Student: The target is PTS galactitol transporter subunit IIB from Spirochaetota.

Target sequence: MSLIPRDYESVICHITSTSKVDAINEVIDQCSVFKTLPDVQRFKRAVIHREEIETTGIGHGIAIAHGKVRNLSQIHVGLGLSECGVDYDAKDGKPVHFLFVIASSPTRQFEYIRTLSALLRTVRNPEVRDELLSLDGTYVCPPPLSSQGNSLMRMLATQHFSWLWWPETT

Starting minibinder sequence: MSTIKKLKKRFPKEINEEFLKEIEEFLKEIEKESKNFSPEKQKEVKRILKEIDETTDYDELTDLLAELLIIGAENFQ

The predicted pose of the binder on its target:
């Protein structure tokens, strides 16, 4: 039984894989948002090939794996939540618990950049990461989230990502 | 000529005003925050900012921006 709220089942999944390659493939297979890709197997290879150049595990339990898909009209983002952690070769040497996978068009790369900015700005907040871990728990309906947690969940549910801007001053 | 003005001139079809504003906000923030990074990371940020300022290749620009976002996320306090 999925513990992910029904509104997010296409874009968030629980993963059980413990290796980098298996975890990436599991997120792509389990997040139904990726079912609309024209060639899922080619996308998997693109993501893994990019990962072999340099790990996308940025520390703090976060990884942002990505691959380009030709003629993709809209960015696709899935999130895998790992209770046990993935052996991801992350930059801080710690397991990954929050594996984002991004499919983007090579001709619309500013959508990818906007998305990356939005994801990084929200998940860098340890409160948001704690809230995501609570989704890995026993909830049929998630507990109330912080303002930033709600923003991340809304962006994931809608697949629409905007810059999170903080005021310059004060 | 500022980097932002150069980008607008070099990539008028690829970068609209909204994206240009978003890039400007990001570059301002990362430059500010990078002063708190390790000396190694400060050097890396400076290299990437210089490459952004000089590039005429749109794909290179987007790769550089992504690299810079990731460095920021690794090193923001």

Tutor: Every structure and binding outcome here comes from prediction, not measurement.

Student: The binder's Ala66, in helix 4, only grazes the target's Tyr112, Ile113 and Leu116. Does valine in its place weaken or strengthen the association?

Tutor: It weakens the predicted association, so the starting design remains the parent. Valine rests against Tyr112 and Leu116, but the binder shifts on the target, suggesting there is little room for a branched side chain.

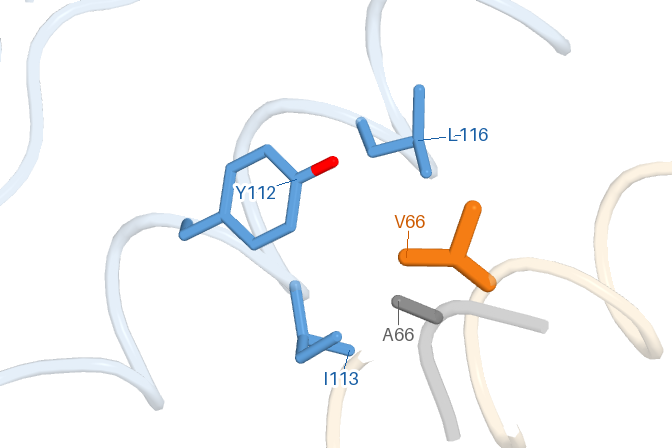
Valine (orange) in place of Ala66 (gray), with the target's Tyr112, Ile113 and Leu116 in blue. In every panel, a dashed line is a polar contact in that particular model; the text goes by what most predictions agree on, which may be fewer bonds.

Student: Ala73, also in helix 4, sits against the target's Leu120. Is binding lost with phenylalanine in its place?

Tutor: No, predicted binding is gained, and this variant becomes the parent. The ring keeps Leu120 and reaches the target's Ile58, His60, Ile62 and Arg124, apparently filling a largely nonpolar pocket. The binder's Tyr58 and Phe76 also pick up the target's Gln109 and Trp166, respectively.

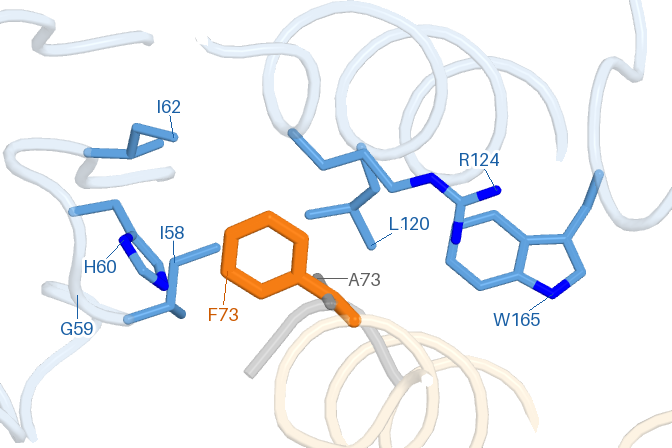
Phenylalanine in place of Ala73, with the target's Ile58, His60, Ile62, Leu120 and Arg124.

Student: Its neighbour Glu74 forms a salt bridge with the target's Lys91. Tell me whether glutamine in place of Glu74 leaves binding better or worse.

Tutor: Neither; computed binding looks about equal, and the parent stays. Glutamine hydrogen-bonds to the backbone of the target's Ile58, which may offset losing the bridge, or the bridge may matter little.

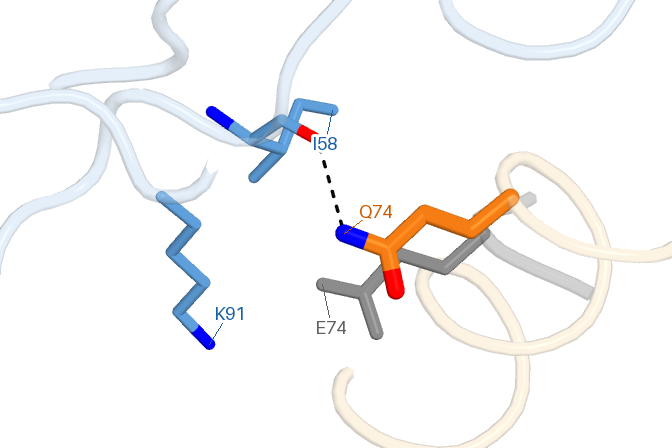
Glutamine in place of Glu74, with the target's Ile58 and Lys91.

Student: The binder's Glu31, in helix 2, has no lasting contact with the target. Should arginine in its place go into affinity maturation?

Tutor: Optional; predicted binding seems unaffected, so the parent keeps glutamate. Arginine finds no stable partner either, which probably explains why reversing the charge matters so little.

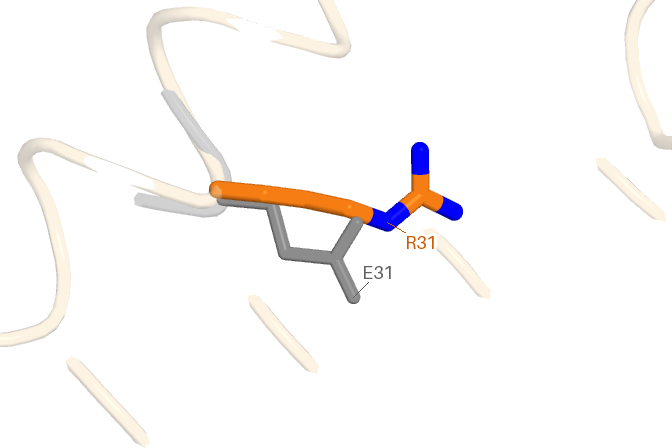
Arginine in place of Glu31, with no target residue near enough to show.

Student: In the binder, Glu29 of helix 2 touches the target's Trp166, and Leu69 of helix 4 meets the target's Leu116 and Ser117. Does leucine in place of Glu29, with phenylalanine in place of Leu69, weaken or strengthen the association?

Tutor: It weakens it greatly in the prediction, and neither is kept. Leu29 still touches Trp166, while Phe69 adds the target's Ile113, Trp163 and Trp165 to the old contacts. The ring may crowd an already fitted surface, but either replacement could be responsible.

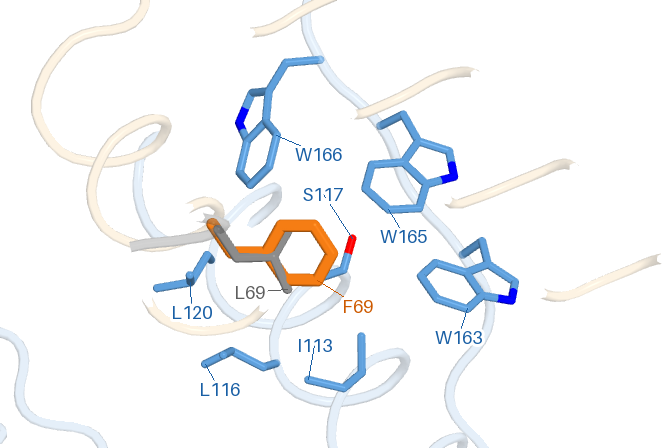
Phenylalanine in place of Leu69, with the target's Ile113, Leu116, Ser117, Trp163 and Trp165.

Student: Phe76, in the binder's tail loop, leans on the target's Trp166. Is binding lost with aspartate in its place?

Tutor: Yes, modelled binding declines, so phenylalanine stays. Aspartate forms a salt bridge with the target's Arg124, and the binder's Gln77 meets the target's His60. A charge pair that competes with water may not repay the loss of a large nonpolar side chain.

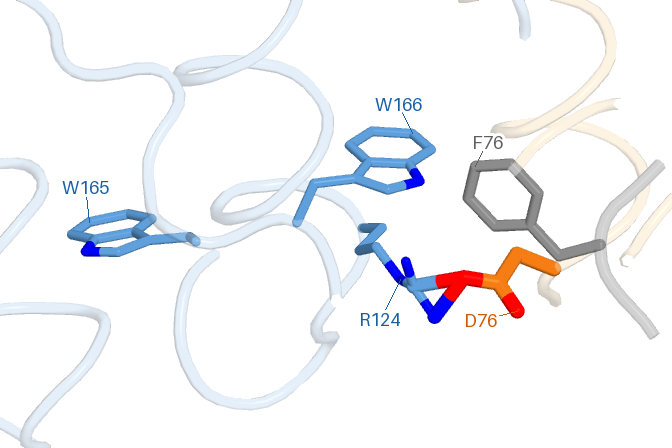
Aspartate in place of Phe76, with the target's Arg124, Trp165 and Trp166.

Student: The parent's Ala66 still just brushes the target's Tyr112, Ile113 and Leu116. Does leucine in its place leave binding better or worse?

Tutor: Far worse, by prediction, and alanine stays. Leucine settles only against Leu116, and the bridge from the binder's Glu74 to the target's Lys91 disappears. As with valine, extra bulk probably keeps helix 4 from seating closely.

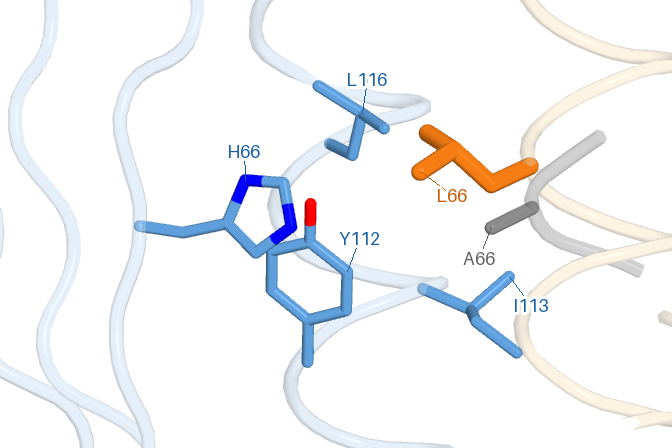
Leucine in place of Ala66, with the target's His66, Tyr112, Ile113 and Leu116.

Student: The binder's loop residue Glu14 skims the target's Phe110, and Phe26 in helix 2 lies against the target's Trp163 and Trp166. Should isoleucine in place of Glu14 and threonine in place of Phe26 go forward?

Tutor: No; the pair seems to undermine predicted binding. Ile14 still only skims Phe110, while Thr26 trades the tryptophans for a hydrogen bond to the target's Arg121. Lost aromatic packing is a plausible cause, though this variant cannot separate the two replacements.

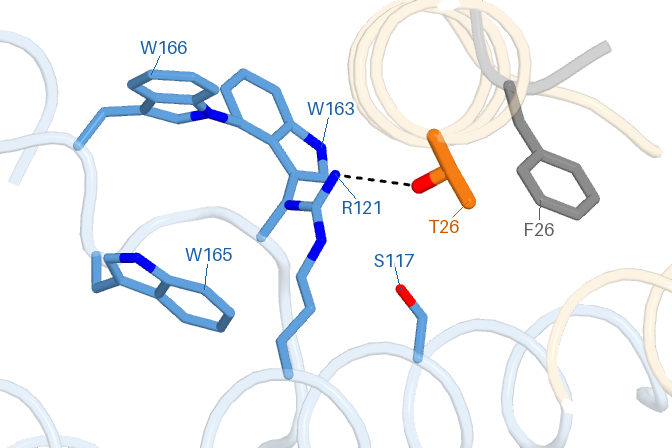
Threonine in place of Phe26, with the target's Arg121, Trp163 and Trp166.

Student: Neither Asn16, in a binder loop, nor Lys32, in helix 2, touches the target consistently. Does proline in place of Asn16, with glutamate in place of Lys32, weaken or strengthen the association?

Tutor: It strengthens the computed association, and both enter the parent. Pro16 rests on the target's Phe110, Glu32 has no steady partner, and the binder's Phe19 gains the target's Trp163. Proline may stiffen the loop while supplying nonpolar surface, but the credit belongs to the pair.

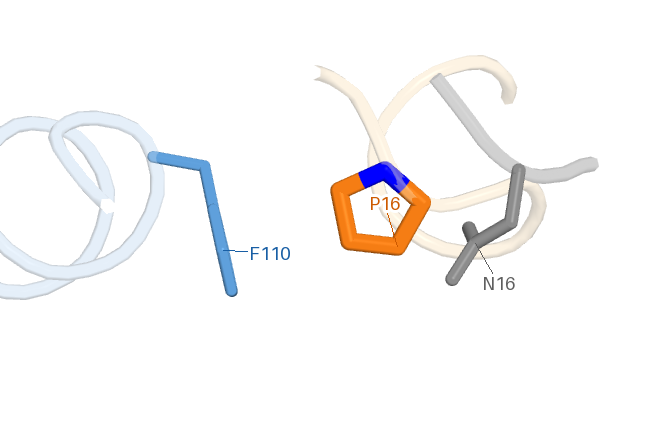
Proline in place of Asn16, with the target's Phe110.

Student: Glu22, in binder helix 2, makes a salt bridge to the target's Arg114 and touches its Trp163, while Ala66 grazes the target's Tyr112, Ile113 and Leu116. Is binding lost with tyrosine in place of Glu22 and methionine in place of Ala66?

Tutor: Yes, predicted binding declines sharply, and the parent stands. Tyr22 meets the target's Trp163 and Trp166 but gives up the bridge. Met66 presses on all three neighbours, and the binder's Tyr58 loses a hydrogen bond to the target's Gln109 backbone. Crowding at 66 would fit the earlier variants, though the lost charge may also count.

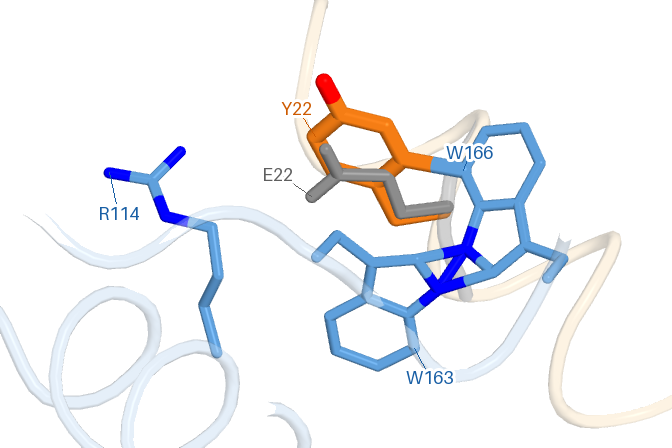
Tyrosine in place of Glu22, with the target's Arg114, Trp163 and Trp166.

Student: The parent's Phe26 now contacts the target's Trp163 and Trp165. Tell me whether tryptophan in its place leaves binding better or worse.

Tutor: Worse in the prediction, so phenylalanine remains. Tryptophan keeps only Trp165. The binder also loses Glu22's bridge to the target's Arg114 and Phe76's backbone hydrogen bond to the target's Arg124, so the larger ring may disturb the wider fit.

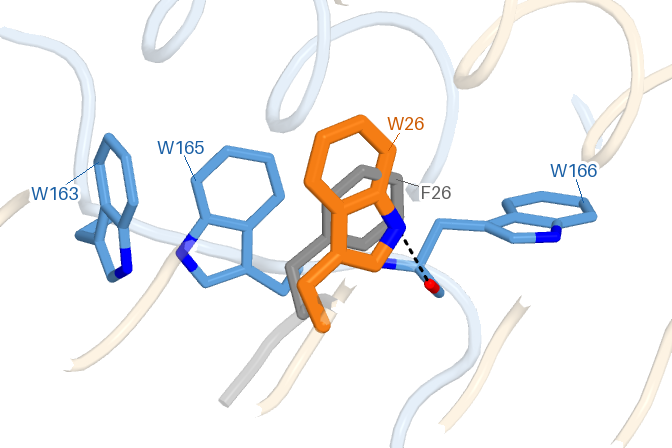
Tryptophan in place of Phe26, with the target's Trp163, Trp165 and Trp166.

Student: In this parent, Glu74 scarcely reaches the target's Ile58 and Lys91. Should aspartate in its place go into affinity maturation?

Tutor: Optional; modelled binding seems unaffected, and glutamate stays. The shorter aspartate just brushes Ile58. Together with the glutamine variant, this suggests that position 74 contributes little.

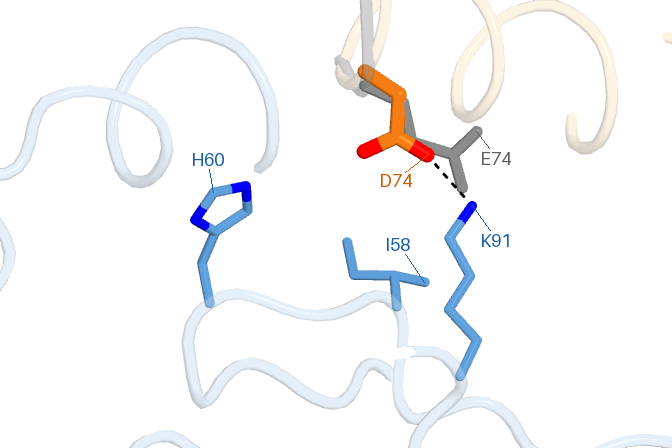
Aspartate in place of Glu74, with the target's Ile58, His60 and Lys91.

Student: The parent's Phe76 now touches the target's Pro167 and has a backbone hydrogen bond to its Arg124. Does leucine in place of Phe76 weaken or strengthen the association?

Tutor: It is predicted to do neither, so the parent is unchanged. Leucine keeps the hydrogen bond and lies against the target's Trp165 and Trp166. Another sizeable nonpolar side chain apparently serves as well as the ring.

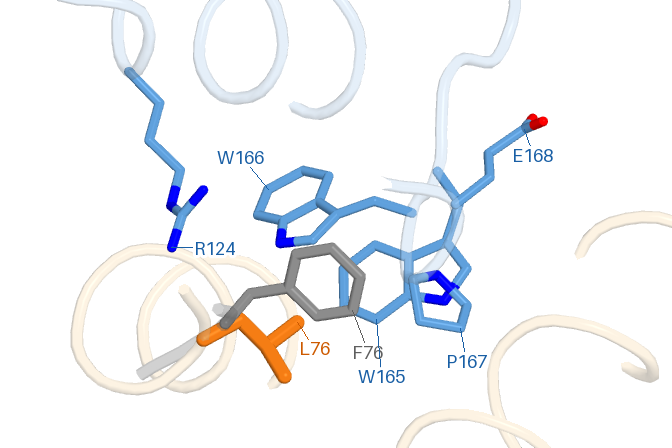
Leucine in place of Phe76, with the target's Arg124, Trp165, Trp166 and Pro167.

Student: Starting from those same contacts with the target's Arg124 and Pro167, is binding lost with tyrosine in place of Phe76?

Tutor: No, computed binding is preserved, though phenylalanine stays. Tyrosine lies along the target's Arg124, Pro167 and Glu168 without the backbone hydrogen bond, and the binder's Phe19 loses the target's Trp163. The tail seems to accommodate several packing arrangements.

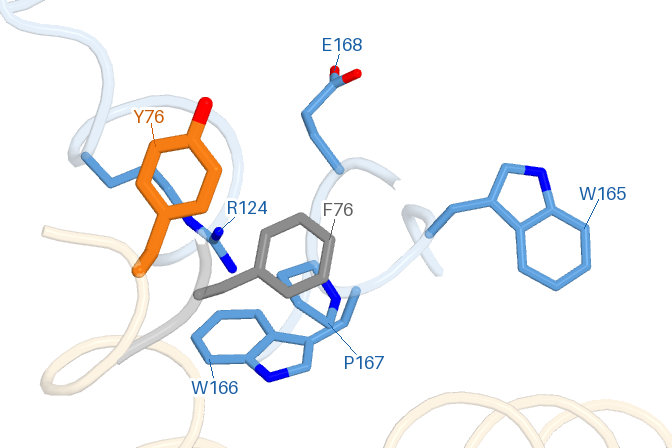
Tyrosine in place of Phe76, with the target's Arg124, Pro167 and Glu168.

Student: The binder's Phe73 nestles among the target's Ile58, His60, Ile62, Leu120 and Arg124. Does glutamate in its place leave binding better or worse?

Tutor: Predicted binding is far worse, so the ring is retained. Glutamate touches His60 and Arg124 and forms a salt bridge with the target's Arg129, but leaves the nonpolar residues. The binder shifts, losing Phe26's contact with the target's Trp163 and Phe76's backbone bond to Arg124. A charge seems a poor substitute for filling this pocket.

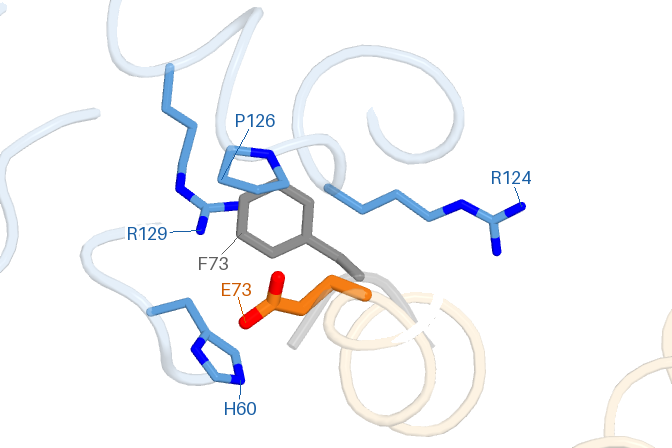
Glutamate in place of Phe73, with the parent overlaid on the new pose beside the target's His60, Arg124, Pro126 and Arg129.

Student: Gly72, in binder helix 4, makes only glancing contact with the target's Trp165. Should glutamine in its place go forward?

Tutor: Yes; it seems to boost predicted binding, and this variant becomes the parent. Glutamine hydrogen-bonds to the target's Arg121, which also gains a salt bridge from the binder's Glu29, while the binder's Leu69 reaches the target's Trp163. The hydrogen bonds from Tyr58 and Phe76 to the target's Gln109 and Arg124 are lost. Engaging Arg121 probably outweighs that, and replacing glycine may steady the helix.

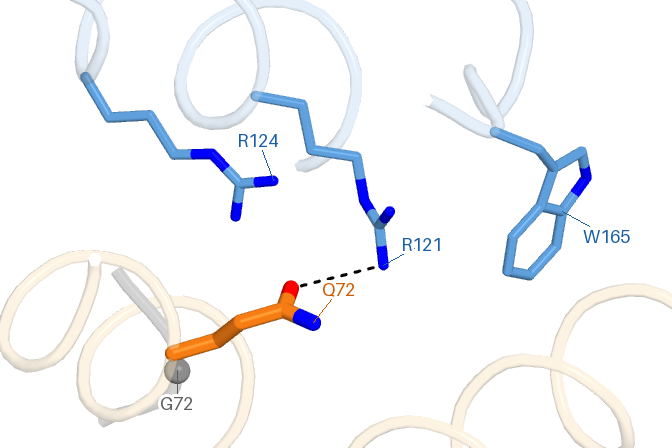
Glutamine in place of Gly72, with the target's Arg121, Arg124 and Trp165.

Student: Which design is best overall?

Tutor: This latest parent, carrying Pro16, Glu32, Gln72 and Phe73. It is predicted to bind far better than the starting design, and its interface is modelled with confidence.

Final sequence: MSTIKKLKKRFPKEIPEEFLKEIEEFLKEIEEESKNFSPEKQKEVKRILKEIDETTDYDELTDLLAELLIIQFENFQ

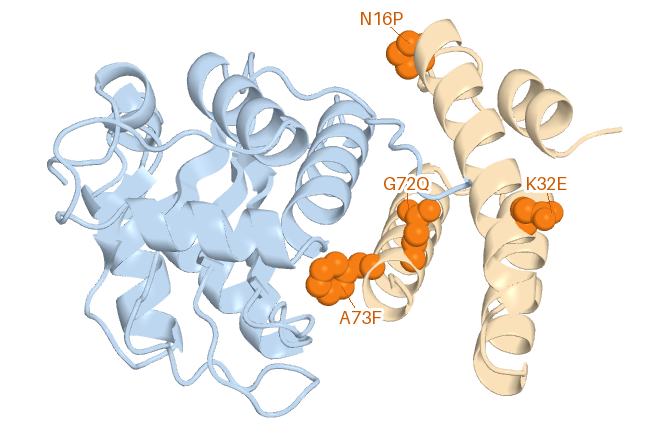
The whole final complex, with the target pale blue, the binder pale orange and side chains that differ from the start as orange spheres.

Student: What does this target want from a binder?

Tutor: On helix 4, the predictions favor phenylalanine at 73 for the pocket around the target's Ile58, Ile62 and Leu120, a small alanine at 66, and glutamine at 72 to engage the target's Arg121. The best design also keeps Leu69 against the target's Leu116 and Ser117.

On helix 2, they favor phenylalanine at 26 against the target's Trp163, over either threonine or tryptophan. The binder's Glu18 and Glu22 pair with the target's Arg114, and Glu29 with its Arg121, while Phe19 and the loop's Pro16 cover the target's Phe110, although no variant isolates these side chains.

Binder positions 31 and 74 tolerate the replacements tried, and 76 accepts phenylalanine, leucine or tyrosine. The predictions argue against bulk at 66 and against acidic side chains at 73 or 76, even when they create a salt bridge.